User: The target is a DUF3253 domain-containing protein from Pseudomonadota.

Target sequence: MSSPIQDIILSQLAALPEGKSIDPMNVAKAMQPERWQQILGHVRTNAIELARDGKVVILRHNKPVNPEKFRGVYRIRLRMEGDPTSFEETAGEDQIGGDED

Starting nanobody, numbered sequentially like the target: DVQLVESGGGLVQPGGSLRLSCAASGFTSPPFAMGWFRQAPGKEREFIGAIIVSVGRKYYAISERGRFTISRDNSKNTLYLQMNSLRPEDTAVYYCAASENFPDEVDPPSYYDYWGQGTLVTVSS

Here is the predicted structure of the unmutated complex.
């Protein structure tokens, strides 16, 4: 059956101008306004699945990052022409999911 | 104390229509989802459809072929199931269900925390 969290992610993105990102907190709040913190992990898992399917990109510091290896605060955006199709494990210092001292 | 109470079941002839209601009470905050299931004698519980309460998005089992429609009264926390073109194979106990949790799928019965007692729909002949 369909994934409601993925549907809501795509619905929120569709309501924005092209190229704008959404906060996963707002996805969680739409699903459960009073207990949204409890589903943030489900939002993350579903955002990663959408990224694996090529439908969105995960952003940190306004840059697409490896959906398999990111940590910390992130945003979600529809995939656009020109976005990376692959990620290096050791790409630049801004690669989220690597350690920064 | 959460309660779900179905009503509107009964005996109907093939080709007829019924509208089922599910009155929900006792929730401190709105549930994430509400849904309809049915169970015929000797068969497994079957998903019919569900609504995500906060956003109004609806999901239907593919097998229903558009004969059944889910709706919800925003002000009364009441879920409805409109059933048209009823057939003898629609004979079953129809259950309303609700969930305060949100897995990735709405069709497994295990997703739902609360269940009504059911209302019997019999389509004769």

Model: Every structure and binding outcome here is predicted, and none is measured.

User: Would Phe32His + Ser54Phe + Asp107Tyr likely compromise the binder's hold on the target?

Model: The starting binder has no reliable placement, so the old residues have no assignable contacts. The edits likely do compromise the hold. This variant is also unplaced, leaving the cause unclear.

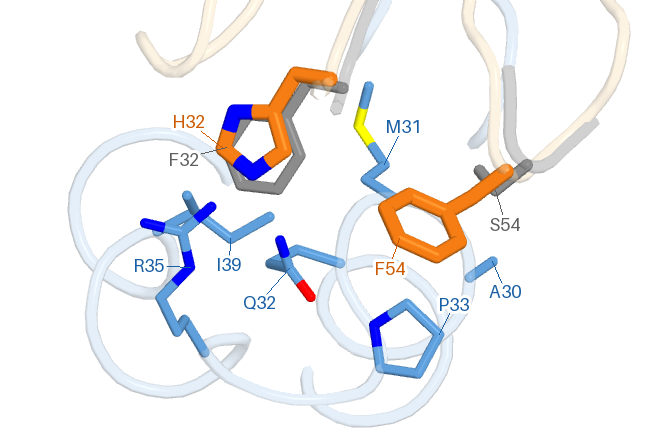
Ser54Phe and Phe32His, old side chains gray and new ones orange, with target Ala30, Met31, Pro33 and Ile39 in blue. These views use one predicted model apiece and draw its polar contacts as dashes; the discussion ignores those that don't recur across predictions.

User: Does Ser54Thr + Phe102Ser tend to improve or spoil binding?

Model: Neither old residue has a defined partner, and the pair tends to spoil predicted binding. CDR3 loses an aromatic ring, but no dependable pose shows whether that matters.

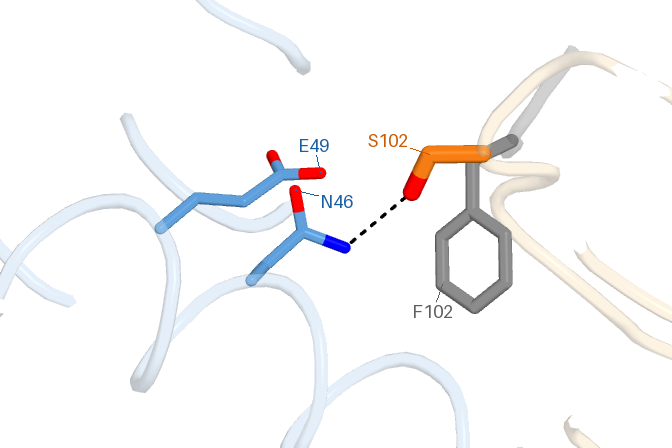
Phe102Ser near target Asn46 and Glu49, with the old binder overlaid on the new pose.

User: Does Ser29Asn + Arg57Lys + Phe102Tyr, again at residues without known contacts, do anything to binding at all?

Model: Yes, it is predicted to weaken it. The edits are chemically mild, and the binder's position stays too uncertain to explain the loss.

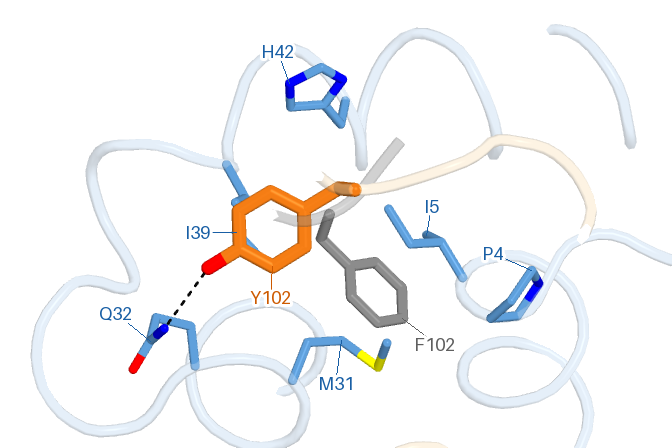
Phe102Tyr with target Met31, Gln32, Ile39 and His42.

User: Is Ser29Phe + Ser99Asn + Asn101Gly + Phe102Tyr a downgrade from the running best, the still unplaced starting design?

Model: No, a predicted upgrade, and it becomes the running best. A defined interface appears: binder Phe29 rests against target Glu34 and Arg35, while Tyr102 lies among target Gln32, Gln38, Ile39 and His42, hydrogen bonding to Gln38. Binder Asn99 and Gly101 make no lasting contact. The rings plausibly cover the carbon portions of these side chains, though no edit earns the credit alone.

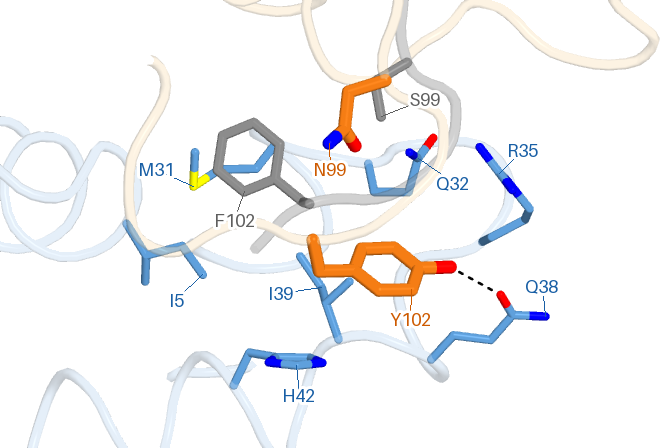
Phe102Tyr and Ser99Asn with target Gln32, Arg35, Gln38, Ile39 and His42.

User: Would Phe32Tyr + Lys58Thr + Ser110Gly compromise the hold?

Model: Of these binder residues, only Phe32 steadily touches the target, at Met31. The hold likely suffers, and the pose becomes uncertain. The contacts offer no clear explanation.

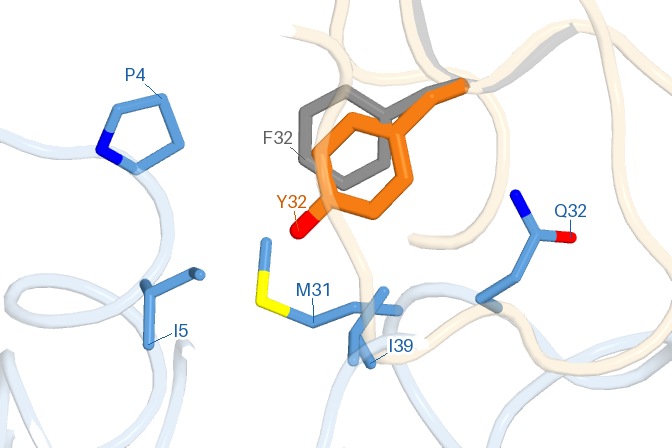
Phe32Tyr overlaid on the earlier pose, near target Pro4, Met31 and Ile39.

User: Does Phe32Met + Tyr102Asn + Val106Tyr improve or spoil binding?

Model: Phe32 meets target Met31, Tyr102 the patch around target Ile39, and Val106 target Met1. The variant spoils predicted binding badly and has no settled pose. Removing two interface rings may cost too much packing.

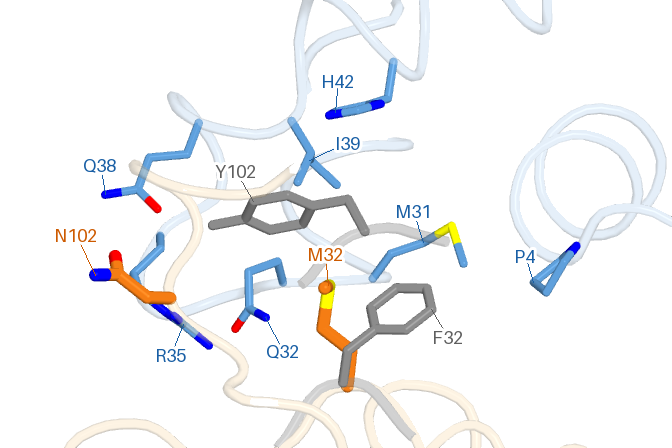
Tyr102Asn and Phe32Met on the earlier pose, with target Met31, Gln38, Ile39 and His42.

User: Does Tyr59Thr + Asp104Pro + Glu105Asp + Val106Thr affect binding at all?

Model: Tyr59 covers target Met1, Pro4 and Asp7, hydrogen bonding to the last. Asp104 bonds to target Asn46, Glu105 grazes target Met1 and Pro4, and Val106 also meets Met1. Modelled binding weakens greatly and the placement is lost, perhaps because threonine cannot span Tyr59's site.

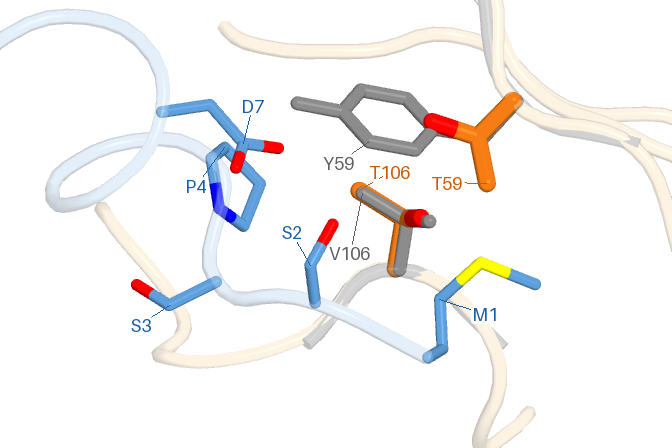
Tyr59Thr and Val106Thr on the earlier pose, with target Met1, Pro4 and Asp7.

User: Should Pro103Tyr + Val106Tyr be considered a downgrade?

Model: Pro103 only brushes target Pro4, and Val106 leans on target Met1. This is a severe predicted downgrade, without a reliable pose. Two bulky rings and the loss of proline's rigidity could reshape CDR3.

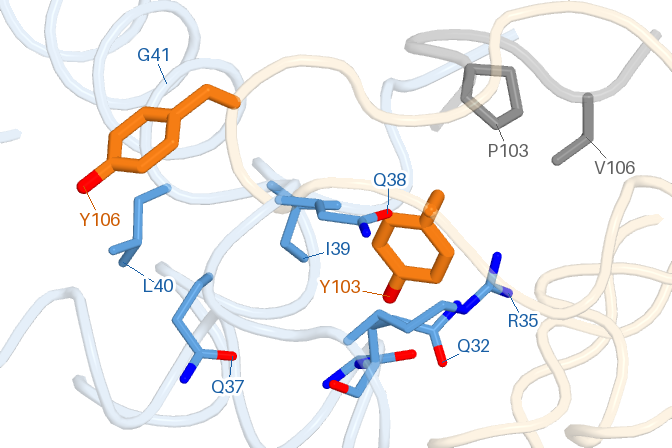
Val106Tyr and Pro103Tyr on the earlier pose, with target Arg35, Gln38 and Ile39.

User: Would Phe29Leu + Ser54Ala + Tyr59Lys loosen the hold?

Model: Phe29 contacts target Glu34 and Arg35, and Tyr59 the target's N-terminal stretch. Ser54 hydrogen bonds to the target backbone at Ala30 and Met31 and touches Pro33. The hold likely loosens sharply, with no clear placement. Lysine could in principle pair with target Asp7, but probably cannot replace a ring's broad surface.

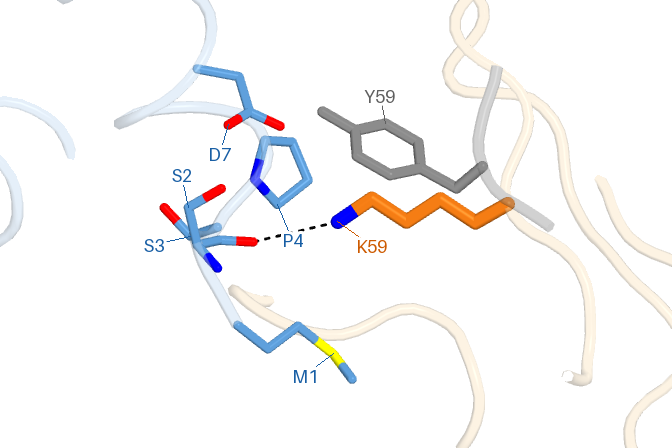
Tyr59Lys with target Met1, Pro4 and Asp7.

User: Does Val55Leu + Tyr102Gln + Pro103Leu tend to help or hurt?

Model: Val55 sits against target Ile8 and Ala30, Tyr102 covers the target's Ile39 patch, and Pro103 skims target Pro4. Predicted binding suffers heavily and the pose is unresolved. Glutamine, like asparagine, may be a poor substitute for the ring at 102.

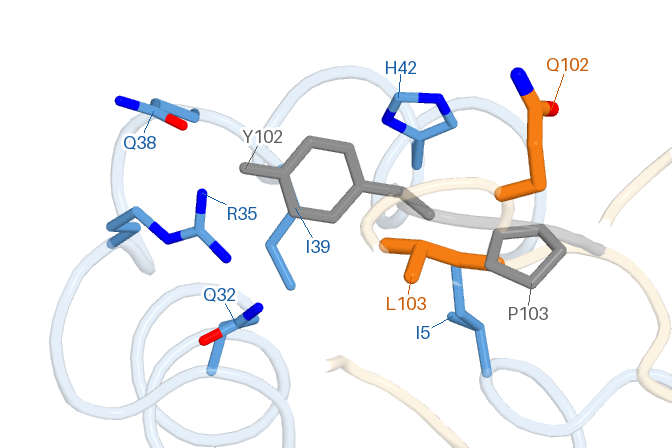
Tyr102Gln and Pro103Leu with target Gln32, Gln38, Ile39 and His42.

User: Does Phe29Tyr + Phe32Ile + Tyr59His do anything to binding?

Model: The old rings meet target Glu34 and Arg35, Met31, and the N-terminal stretch, respectively. Computed binding is far weaker, with no trustworthy pose. Histidine may fall short of target Asp7, though the other edits could contribute.

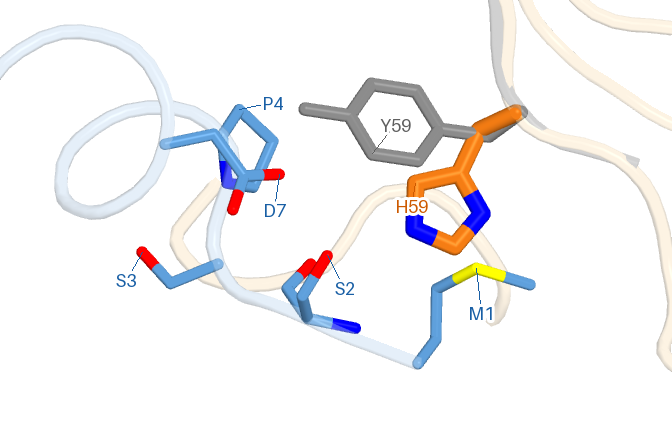
Tyr59His on the earlier pose, beside target Met1, Pro4 and Asp7.

User: Is Ser54Trp + Glu100Thr + Val106Tyr a downgrade from the running best?

Model: Ser54 hugs the target backbone at Ala30 and Met31, Glu100 grazes target Arg35, and Val106 touches target Met1. The prediction is a large downgrade with no firm placement. Tryptophan may crowd that backbone, and Val106Tyr again accompanies a steep loss.

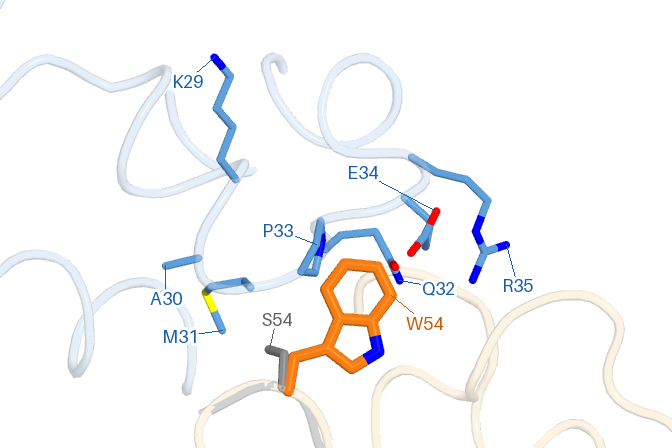
Ser54Trp on the earlier pose, beside target Ala30, Met31 and Pro33.

User: Would Phe32Tyr + Ser54Gly + Glu105His compromise the hold?

Model: Phe32 touches target Met31, Ser54 bonds to the nearby backbone, and Glu105 skims target Met1 and Pro4. The hold would probably tighten, making this the running best.

Tyr32 keeps the Met31 contact, Gly54 gives up serine's hydrogen bonds, and His105 gains one to the backbone of target Met1. Elsewhere, binder Val55 reaches target Met31 and the binder's Pro30 backbone bonds to target Arg35, while binder Val106 leaves Met1 and Asp104 nears the like-charged target Glu49. Glycine may let CDR2 settle differently, but its share cannot be separated from the other edits.

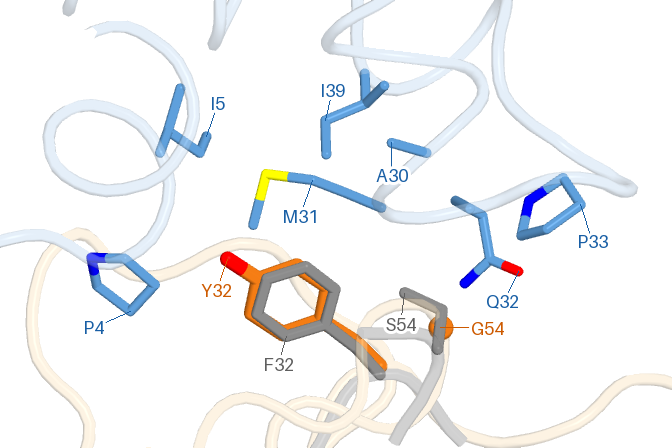
Ser54Gly and Phe32Tyr with target Ala30, Met31, Pro33 and Ile39.

User: Does Phe29Tyr + Tyr32Phe + Tyr59Trp + Tyr102Glu improve or spoil binding?

Model: These four rings cover the target around Arg35, Met31, Asp7 and Ile39, respectively. The variant severely spoils predicted binding and loses its placement. Glutamate may be costly to bury against Ile39, and tryptophan lacks the hydroxyl that tyrosine can offer Asp7.

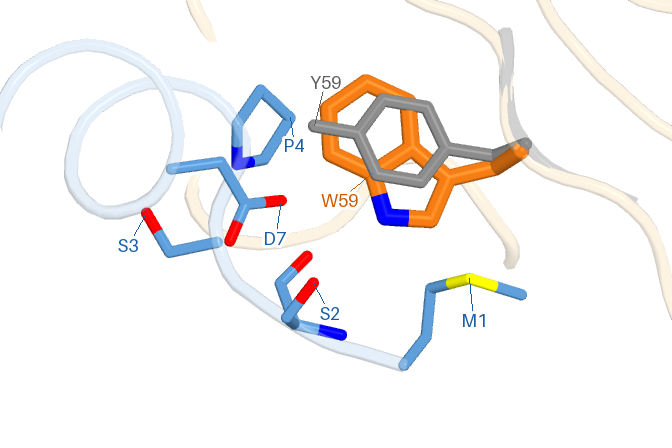
Tyr59Trp on the earlier pose, with target Met1, Pro4 and Asp7.

User: Does Gly54Tyr + Tyr59Leu + Asp104Gly + Asp107Leu change binding at all?

Model: Gly54 lightly touches the target around Met31, Tyr59 and Asp104 bond to target Asp7 and Asn46, and Asp107 meets target Met1. Expected binding drops steeply, leaving no dependable pose. Bulk at 54 and the loss of Tyr59 are both plausible causes.

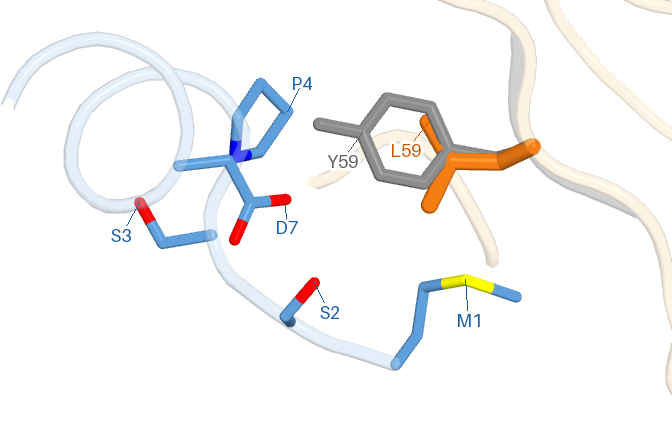
Tyr59Leu on the earlier pose, near target Met1, Pro4 and Asp7.

User: Should Tyr32Asp + Arg57Ser + Asp104Ala count as a downgrade?

Model: Tyr32 rests on target Met31, Arg57 forms a salt bridge with target Asp7, and Asp104 bonds to target Asn46. It is a major predicted downgrade, and the pose is uncertain. Placing a charge beside methionine while removing a salt bridge could account for it.

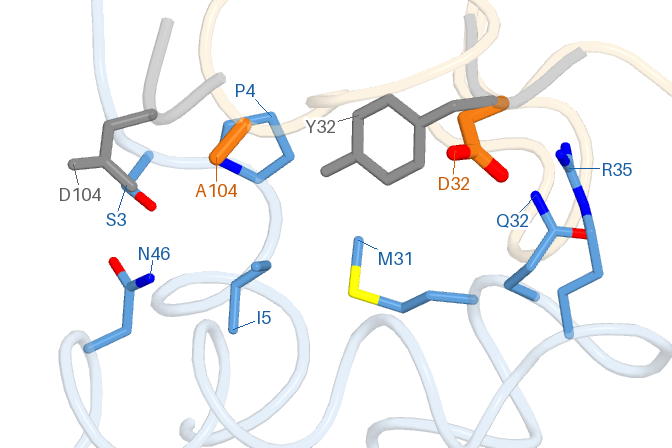
Asp104Ala and Tyr32Asp on the earlier pose, with target Ser3, Met31 and Asn46.

User: Would Met34Glu + Lys58Thr likely compromise the hold?

Model: Neither binder residue makes a lasting target contact. The hold would probably tighten, and both edits join the running best. The new residues also stay off the target, but binder Tyr102 gains a hydrogen bond to target Gln32 while binder Pro30 loses its bond to target Arg35. Any benefit is presumably indirect.

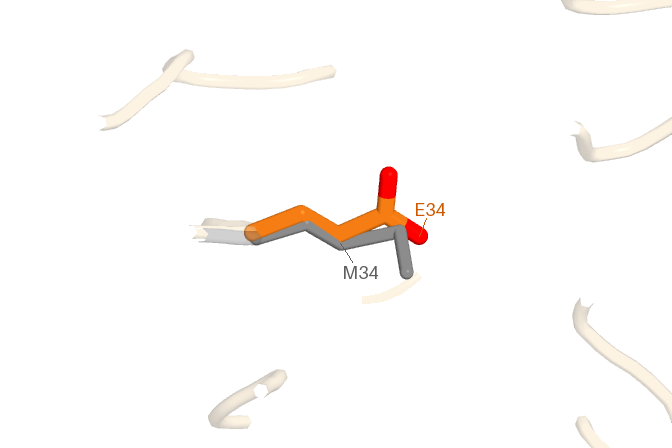
Met34Glu, with no target residue close enough to draw.

User: Does Phe29Tyr + Pro30Thr + Arg57Trp + Asp104Arg tend to improve or spoil binding?

Model: Phe29 lies on target Glu34 and Arg35, Pro30 brushes target Gln32 and Glu34, Arg57 pairs with target Asp7, and Asp104 bonds to target Asn46 near Glu49. The variant tends to spoil predicted binding.

Tyr29 keeps the same partners, Thr30 makes backbone hydrogen bonds to Gln32 and Glu34, Trp57 covers target Asp7, Ile8 and Ser11, and Arg104 touches target Ser3 and forms a salt bridge with Glu49. However, the Asp7 salt bridge disappears, as do binder Val55's contact with Met31 and Tyr102's bond to Gln32. Those losses may outweigh the gains.

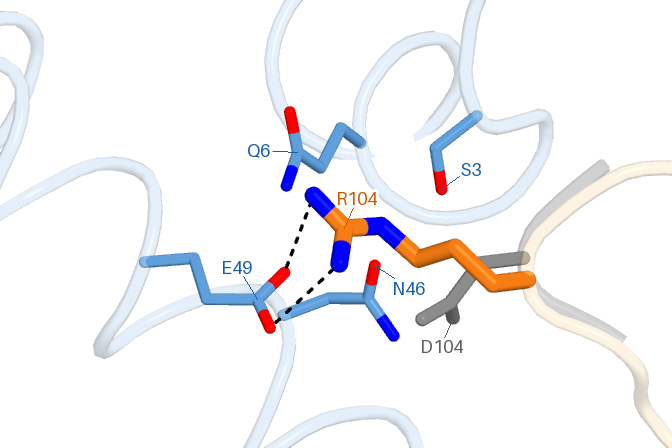
Asp104Arg with target Ser3, Gln6, Asn46 and Glu49.

User: Does Tyr102Phe + Asp104Pro + Ser110Gly do anything to binding?

Model: Tyr102 covers the target's Ile39 patch and bonds to Gln32, Asp104 bonds to target Asn46 near Glu49, and Ser110 has no steady partner. Predicted binding strengthens, giving a new running best. Phe102 keeps the packing without a hydroxyl, and Pro104's backbone hydrogen bonds to target Ser3. Proline may relieve repulsion from Glu49 and stiffen CDR3, though its effect is not isolated.

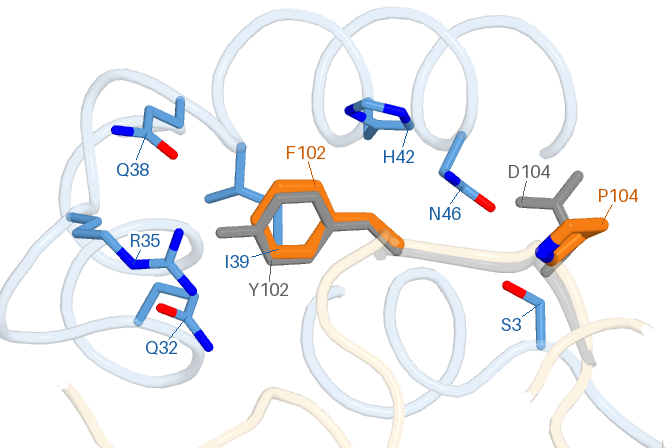
Tyr102Phe and Asp104Pro with target Ser3, Gln32, Ile39, His42 and Asn46.

User: Which design is best overall, and what does this target want?

Model: The best is predicted to bind far better than the start and carries Ser29Phe + Phe32Tyr + Met34Glu + Ser54Gly + Lys58Thr + Ser99Asn + Asn101Gly + Asp104Pro + Glu105His + Ser110Gly, with position 102 back at phenylalanine.

Its sequence: DVQLVESGGGLVQPGGSLRLSCAASGFTFPPYAEGWFRQAPGKEREFIGAIIVGVGRTYYAISERGRFTISRDNSKNTLYLQMNSLRPEDTAVYYCAANEGFPPHVDPPGYYDYWGQGTLVTVSS

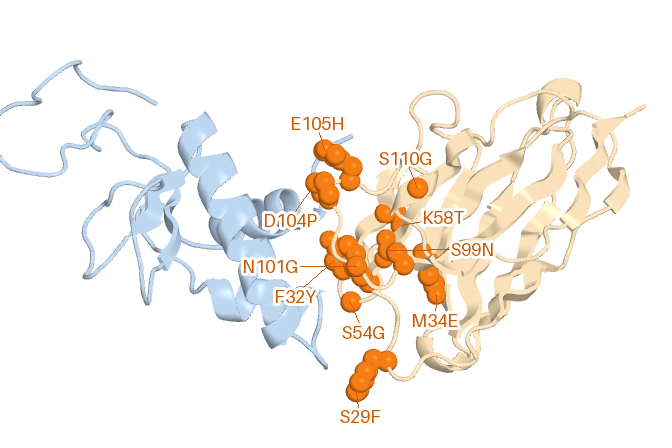
The final complex, target pale blue and binder pale orange, with side chains that differ from the start as orange spheres.

The predictions favor aromatic binder residues across the site: Phe29 on target Glu34 and Arg35, Tyr32 on target Met31 and Ile39, and phenylalanine or tyrosine at 102 among target Gln32, Gln38, Ile39 and His42. Compact Val55 suits target Ile8, Ala30 and Met31.

At the target's N-terminus, they favor binder Arg57 and Tyr59 engaging Asp7, Ile52 against Pro4, and Phe47 and Asp107 against Met1. Binder Pro104 and His105 add hydrogen bonds to target Ser3 and Met1.

They disfavor replacing Tyr59 or Arg57, nonaromatic residues at 32 or 102, and bulky ones at 54, 103 or 106, although these lessons all come from combined edits. Context matters too: Phe32Tyr, Lys58Thr and Ser110Gly lower predicted binding when introduced together, yet all three belong to the design the predictions favor most.